Student: The target is a bacterial DUF5615 domain-containing protein, possibly just one domain of it.

Its sequence is MKLLIDECVGPSVVRWLKEQNHDVVSIYDDFAGMKDVHVLQKSVTENRILITHDKDFGELIFKKKYQHCGILFLKLLDQQPTSTMRILERIITKHSNDLRNNFVIVTEVNIRIIKPQNSFEL

The starting design, a 73-residue minibinder, is QKEKLIEILLKNAGGGISAELLANDFDFYKFILKQMKNNPKTKVYPANGNEEEVEIDEELFELLDEIEEEEEQ

Co-folded model of the target and the binder:
Amino acid sequence: MKLLIDECVGPSVVRWLKEQNHDVVSIYDDFAGMKDVHVLQKSVTENRILITHDKDFGELIFKKKYQHCGILFLKLLDQQPTSTMRILERIITKHSNDLRNNFVIVTEVNIRIIKPQNSFEL
Amino acid sequence: QKEKLIEILLKNAGGGISAELLANDFDFYKFILKQMKNNPKTKVYPANGNEEEVEIDEELFELLDEIEEEEEQ
């Protein structure tokens, strides 16, 4: 899977995703300090699902109507890397086909899959 | 009335979110509910790996509209 990992998610999760043979770009590793608008633009340009903890992407997508090709938003109370990896593994295994072009909100309790009209798919 | 919406969200959105955390992000959750209402093909699943879709209670959307109308007065 082609993934863009936002800076806030952390390096342990990035390493784990690479070990699972995903095509991963890490903002923390290679583009530290990049603004959210530019992170989003990069994800669209490179056709990568964006994984983030930052709720500001919700405003970019739903209020400001920026283009996207799929966002996995993690709203977790427990942000320890092992807990994040467990949740990501479950979502990728069970819901991988639901990520592209959707805004996906994940908590410890449920997964909300919202399809905004401004998805980048021609 | 904000407190009433928070209470219903805690019952329906999951017990993993404290009332304090939800209250601090109330505008975000209200915003997300609005987007779900505007996107009627929204799907909700349990995070525990079950693939059974969770039905969304439309009363939540009606309560959201009532609260927004009261806040405008």

Where does it sit?

Tutor: Its second helix covers the target's Phe62, Phe73, Lys75 and Ile105, while a short strand pairs with the target's backbone at Ile111 and Ile113. All structures and binding effects here are computed, not measured. Each round changes the binder and compares it with the best design so far, the reference.

Student: Is the N12E variant a stronger binder?

Tutor: Yes, it is predicted to be stronger and becomes the reference. Asn12, in the binder's first helix, has no steady contact, whereas Glu12 forms a salt bridge with the target's Arg112. That charge pairing probably explains the gain.

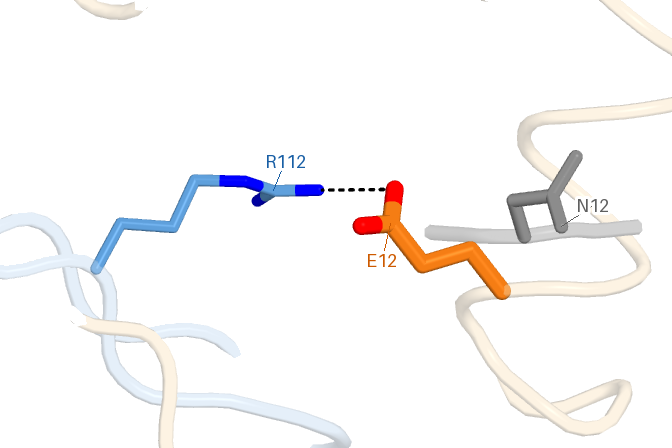
N12E beside Arg112, with the old side chain gray, the new one orange and the target blue. Dashes in these pictures mark polar contacts in a single prediction; a bond that most other predictions lack is treated as absent in the text.

Student: Does L21Y+K41G+T42S bind more strongly than the reference?

Tutor: Yes, by prediction, so all three carry forward. Tyr21, in the second helix, rests on the target's Leu77 as leucine does, perhaps offering more surface. In the loop, Gly41 gives up lysine's faint contacts, and Ser42 only grazes the target's Ile114, which threonine lies against. No single change can take the credit.

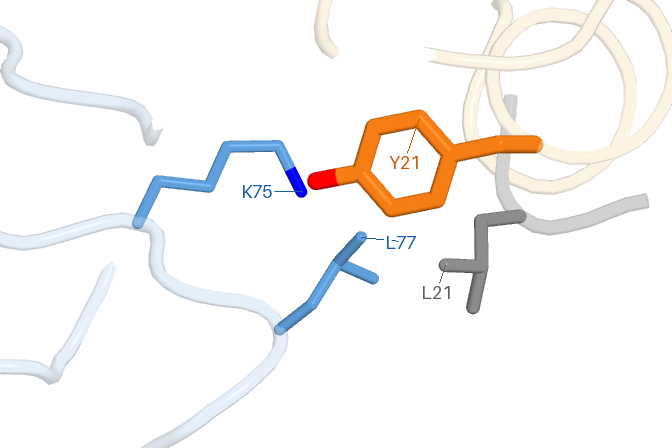
L21Y with the target's Lys75 and Leu77.

Student: Does F31N+P46K+E51D improve binding?

Tutor: No, computed binding stays about the same, and the reference stands. Asn31 loses most of phenylalanine's packing around the target's Phe62, and Lys46 remains peripheral. Asp51 trades the target's Lys94 for a salt bridge with Arg90 and a hydrogen bond to His95. Losses and gains may cancel.

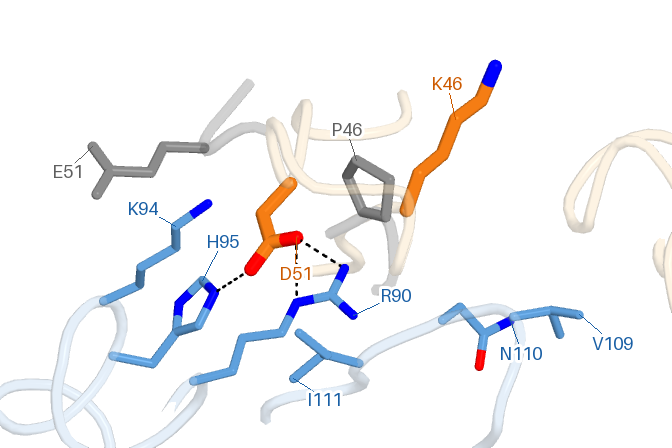
E51D and P46K near the target's Arg90, Lys94, His95 and Val109.

Student: The E12D variant and the reference bind about equally. True or false?

Tutor: False; it is predicted to bind worse. The salt bridge with the target's Arg112 disappears. Aspartate keeps the charge but is one carbon shorter, so reach seems to matter.

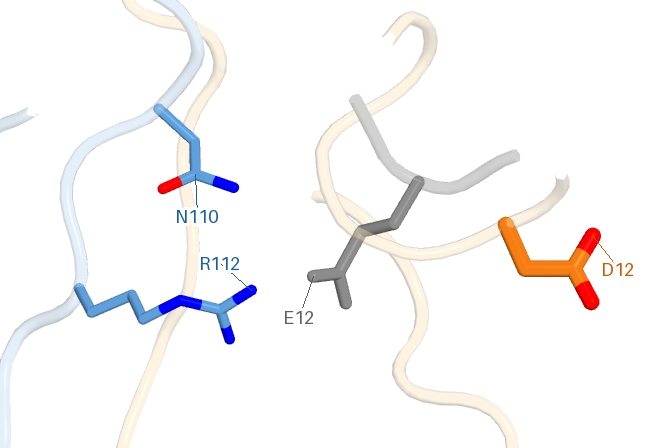
E12D with the target's Asn110 and Arg112.

Student: True or false: A47M binds less tightly than the reference.

Tutor: False; modelled binding is roughly equal, so Ala47 stays. Either residue uses its backbone to hydrogen-bond with the target's Arg90 and Val109. Methionine adds packing against Arg90, Glu108 and Ile111 without evident benefit.

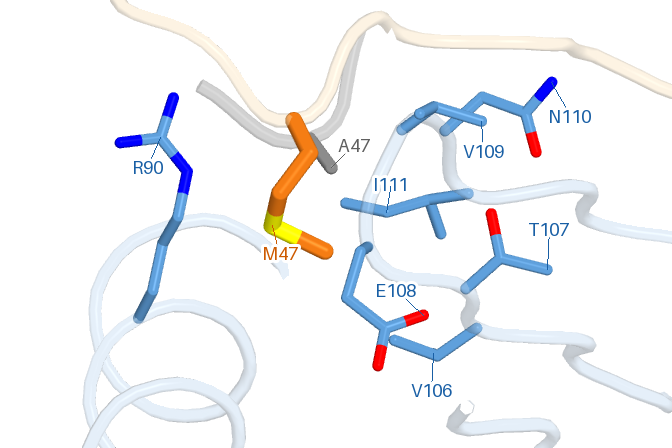
A47M among the target's Arg90, Glu108, Val109 and Ile111.

Student: Would E12A+A47L make binding worse or better?

Tutor: Worse, the prediction says. Leu47 keeps alanine's contacts, but Ala12 cannot pair with the target's Arg112. That loss is the likelier cause, given E12D.

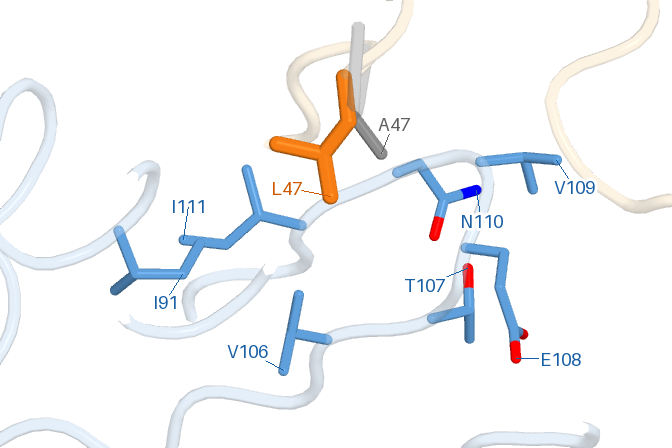
A47L near the target's Val109 and Asn110.

Student: Is A13S+A47S a stronger binder?

Tutor: No, it is expected to bind about as well and is not kept. Ser13 sits on the target's Val109 like alanine. Ser47 adds hydrogen bonds to the target's backbone at Thr107 and Asn110, which may merely replace bonds to water.

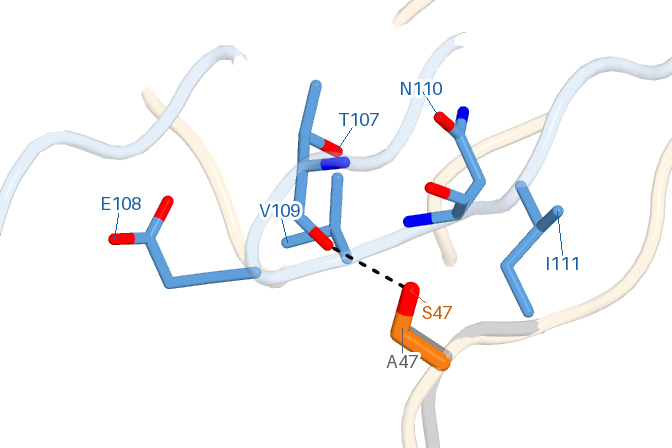
A47S beside the target's Thr107, Val109 and Asn110.

Student: Is L33W+N38S stronger than the reference?

Tutor: No, it is predicted to be far weaker. In the second helix, Trp33 presses on the target's Arg112, which leucine only brushes; position 38 has no steady contact either way. The contacts don't explain the drop, though the bulky ring might disturb the binder's own packing.

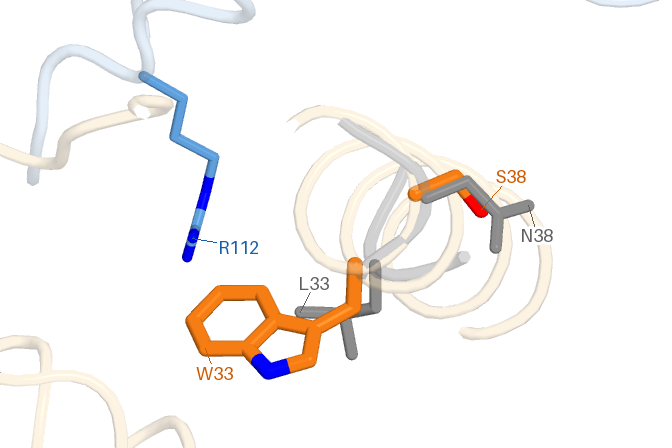
L33W and N38S with the target's Arg112.

Student: Does D25E+Q35A make it bind better?

Tutor: Yes, computed binding goes up, making this the reference. Asp25 bridges to the target's Lys55 and Lys75; the longer Glu25 pairs only with Lys75 but also lies against it. Ala35 keeps glutamine's contact with the target's Phe62 and drops Ile114. Alanine's preference for helices may help, but neither change is isolated.

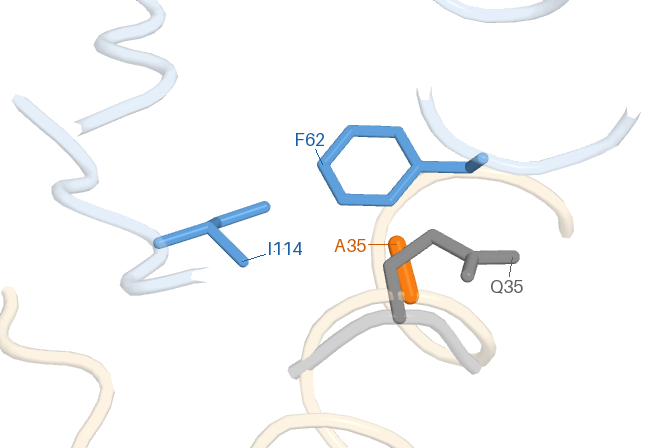
Q35A with the target's Phe62 and Ile114.

Student: Y21D leaves binding about equal. True or false?

Tutor: False; predicted binding is far worse. Asp21 still touches the target's Leu77, but a small, charged group is presumably a poor substitute for an aromatic ring against leucine.

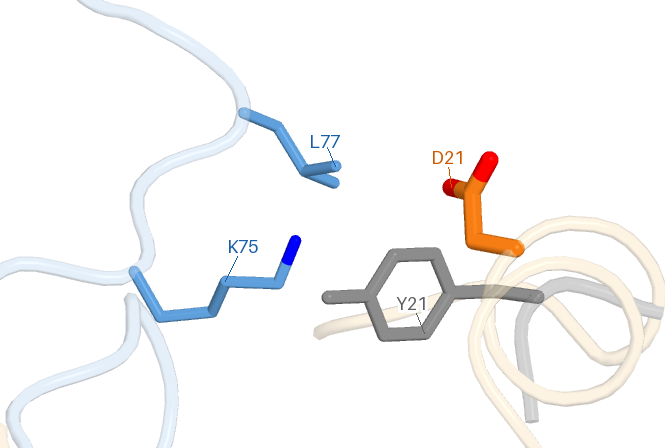
Y21D near the target's Lys75 and Leu77.

Student: True or false: M36W binds less tightly.

Tutor: True, much less tightly in the model. Met36 nestles against the target's Ile114, while Trp36 only skims Ile114 and Arg112. A flexible chain apparently fits where a broad, rigid ring does not.

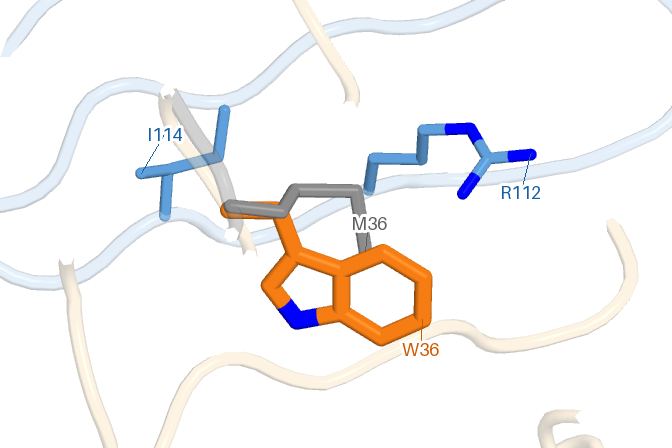
M36W with the target's Arg112 and Ile114.

Student: Would E12Q+P46D be worse or better?

Tutor: Far worse by prediction, and the variant cannot be placed reliably, so its contacts are unknown. Gln12 lacks the charge that pairs with the target's Arg112, and Asp46 brings an acid to the binder's strand near the target's Val109. Either could contribute.

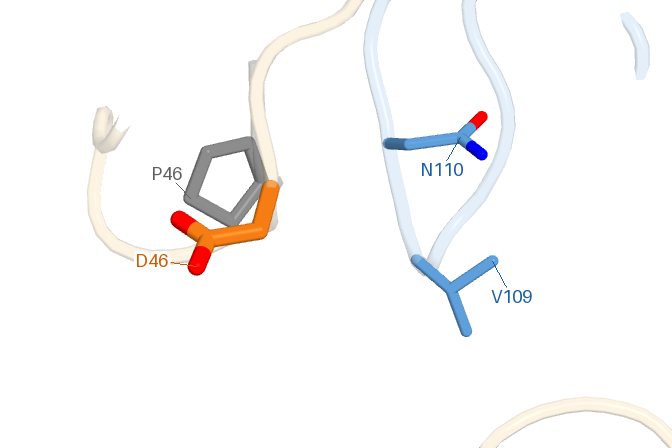
P46D with the target's Val109 and Asn110.

Student: Is I32V+L33S a stronger binder?

Tutor: No, it is modelled as weaker. Val32 still meets the target's Ile105, with less nonpolar surface to offer. Neither Leu33 nor Ser33 has a steady target contact here, so serine might instead weaken the binder's fold.

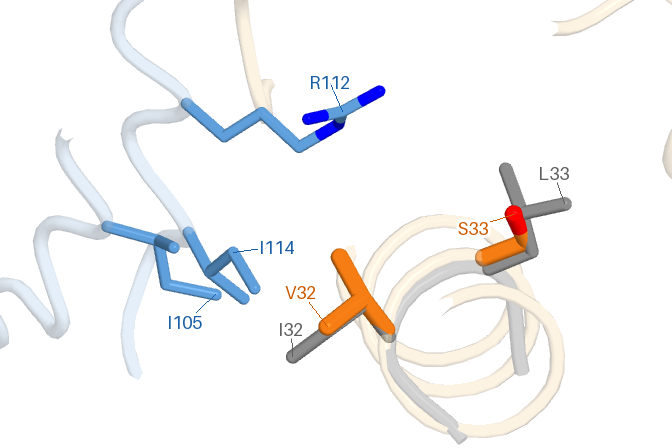
I32V and L33S near the target's Ile105, Arg112 and Ile114.

Student: Does L9Q bind more strongly than the reference?

Tutor: No, it is predicted to be weaker. Leu9, in the first helix, hardly reaches the target's Arg112, while Gln9 hydrogen-bonds to it. Losing a hydrophobic side chain may cost more than that bond returns.

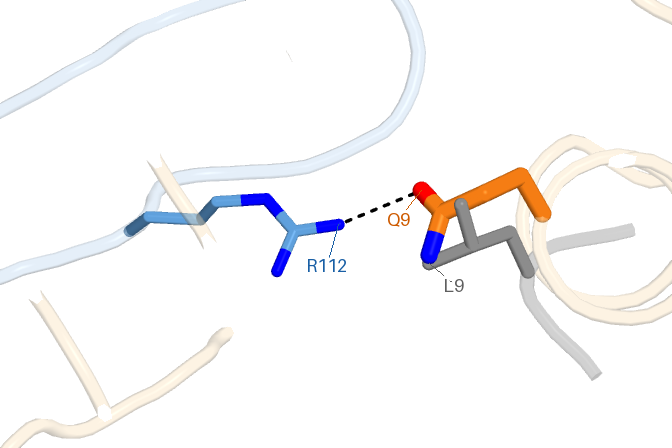
L9Q beside the target's Arg112.

Student: Does F28I+I32Y improve binding?

Tutor: No, computed binding falls sharply. Ile28 loses phenylalanine's hold on the target's Phe73 and Lys75. Tyr32 keeps the Ile105 contact and reaches Phe73, but a ring there apparently cannot stand in for one at 28, and may itself crowd the site.

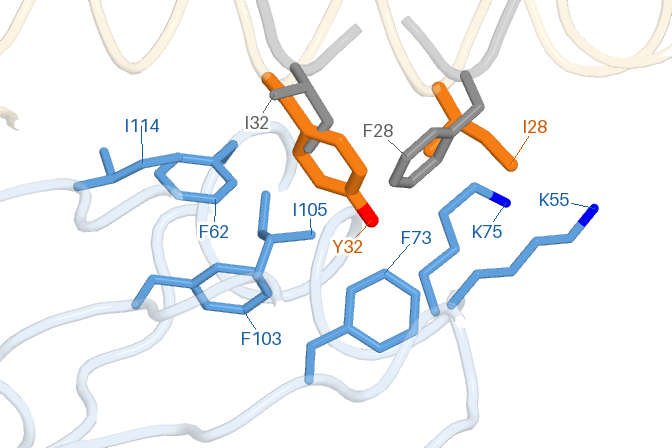
I32Y and F28I around the target's Phe73, Lys75 and Ile105.

Student: F28W+I32R+S42D binds about as well as the reference. True or false?

Tutor: False; it is predicted to bind far worse, with no trustworthy placement to read contacts from. Trp28 enlarges the ring, Asp42 charges the loop, and Arg32 puts a charge where isoleucine meets the target's nonpolar Ile105. That last mismatch is a plausible cause, though unproven.

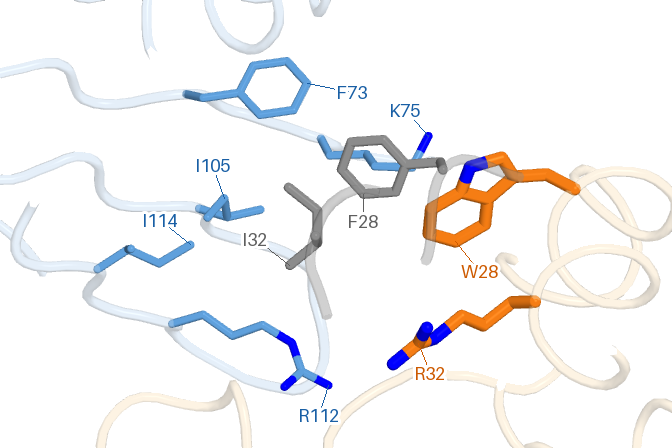
F28W and I32R laid onto the earlier design's pose, near the target's Phe73, Lys75 and Ile105.

Student: True or false: E25D+L33Y binds less tightly.

Tutor: True, far less tightly by prediction. Asp25 regains the salt bridge with the target's Lys55 but stops packing against Lys75. Tyr33 gains packing and a hydrogen bond with the target's Arg112. Every variant replacing Leu33 so far fares worse, which casts suspicion there, but each carries another change.

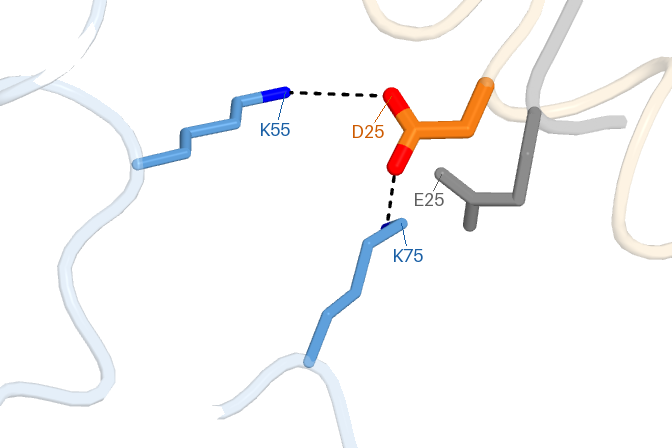
E25D with the target's Lys55 and Lys75.

Student: Would F28L+A35E be worse or better?

Tutor: Far worse in the model. Leu28 keeps the target's Lys75 but loses Phe73, while Glu35 sets a charge against the target's nonpolar Phe62 and Ile114. Both look like poor matches.

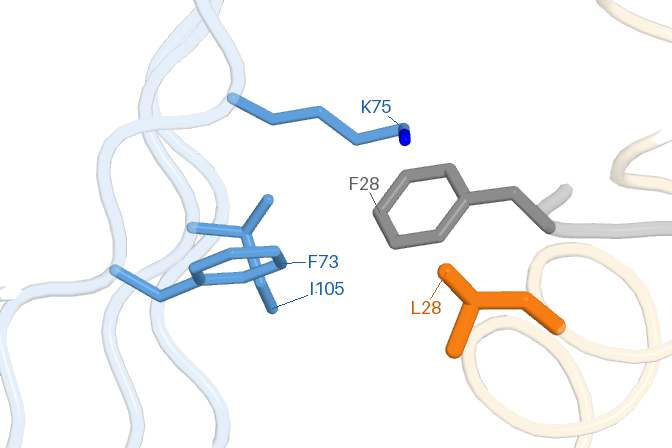
F28L near the target's Phe73, Lys75 and Ile105.

Student: Is K43R+P46R a stronger binder?

Tutor: Yes, it is predicted to be stronger and is kept. Arg43 retains the backbone pairing with the target's Ile113, and Arg46, like proline, makes only glancing contact. Nearby, the binder's Tyr45 gains packing on Ile111, Gly49 hydrogen-bonds to Lys94, and Glu51 swaps its Lys94 salt bridge for a hydrogen bond to His95. The benefit may therefore be indirect.

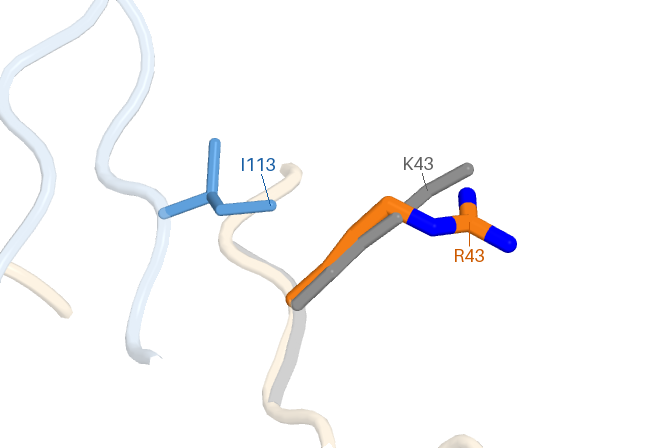
K43R beside the target's Ile113.

Student: Which design is best overall?

Tutor: That last one, carrying N12E+L21Y+D25E+Q35A+K41G+T42S+K43R+P46R. It is predicted to bind far better than the start, with a confidently modelled interface.

Its sequence is QKEKLIEILLKEAGGGISAEYLANEFDFYKFILKAMKNNPGSRVYRANGNEEEVEIDEELFELLDEIEEEEEQ

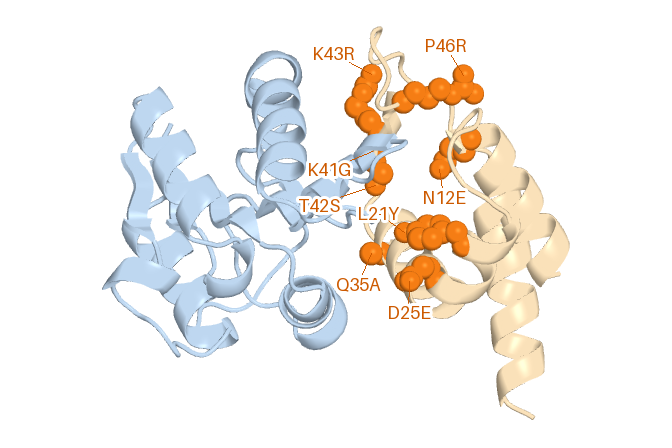
The final complex, with the target pale blue, the binder pale orange and side chains that differ from the start as orange spheres.

Student: So what does this target want?

Tutor: The predictions favor long acidic side chains: Glu12 for the target's Arg112 and, less certainly, Glu25 for Lys75. They favor a well-fitted nonpolar helix face, with Tyr21 on the target's Leu77, Phe28 on Phe73, Ile32 on Ile105, a small Ala35 on Phe62 and Met36 on Ile114. Binder positions 43, 45 and 47 pair with the target's backbone, and 47 tolerates varied side chains.

They argue against shortening or neutralizing Glu12, putting charges against the nonpolar patches, and enlarging Met36. Leu9 and probably Leu33 are best retained despite having little contact, since extra hydrogen bonds from those positions come with no predicted gain.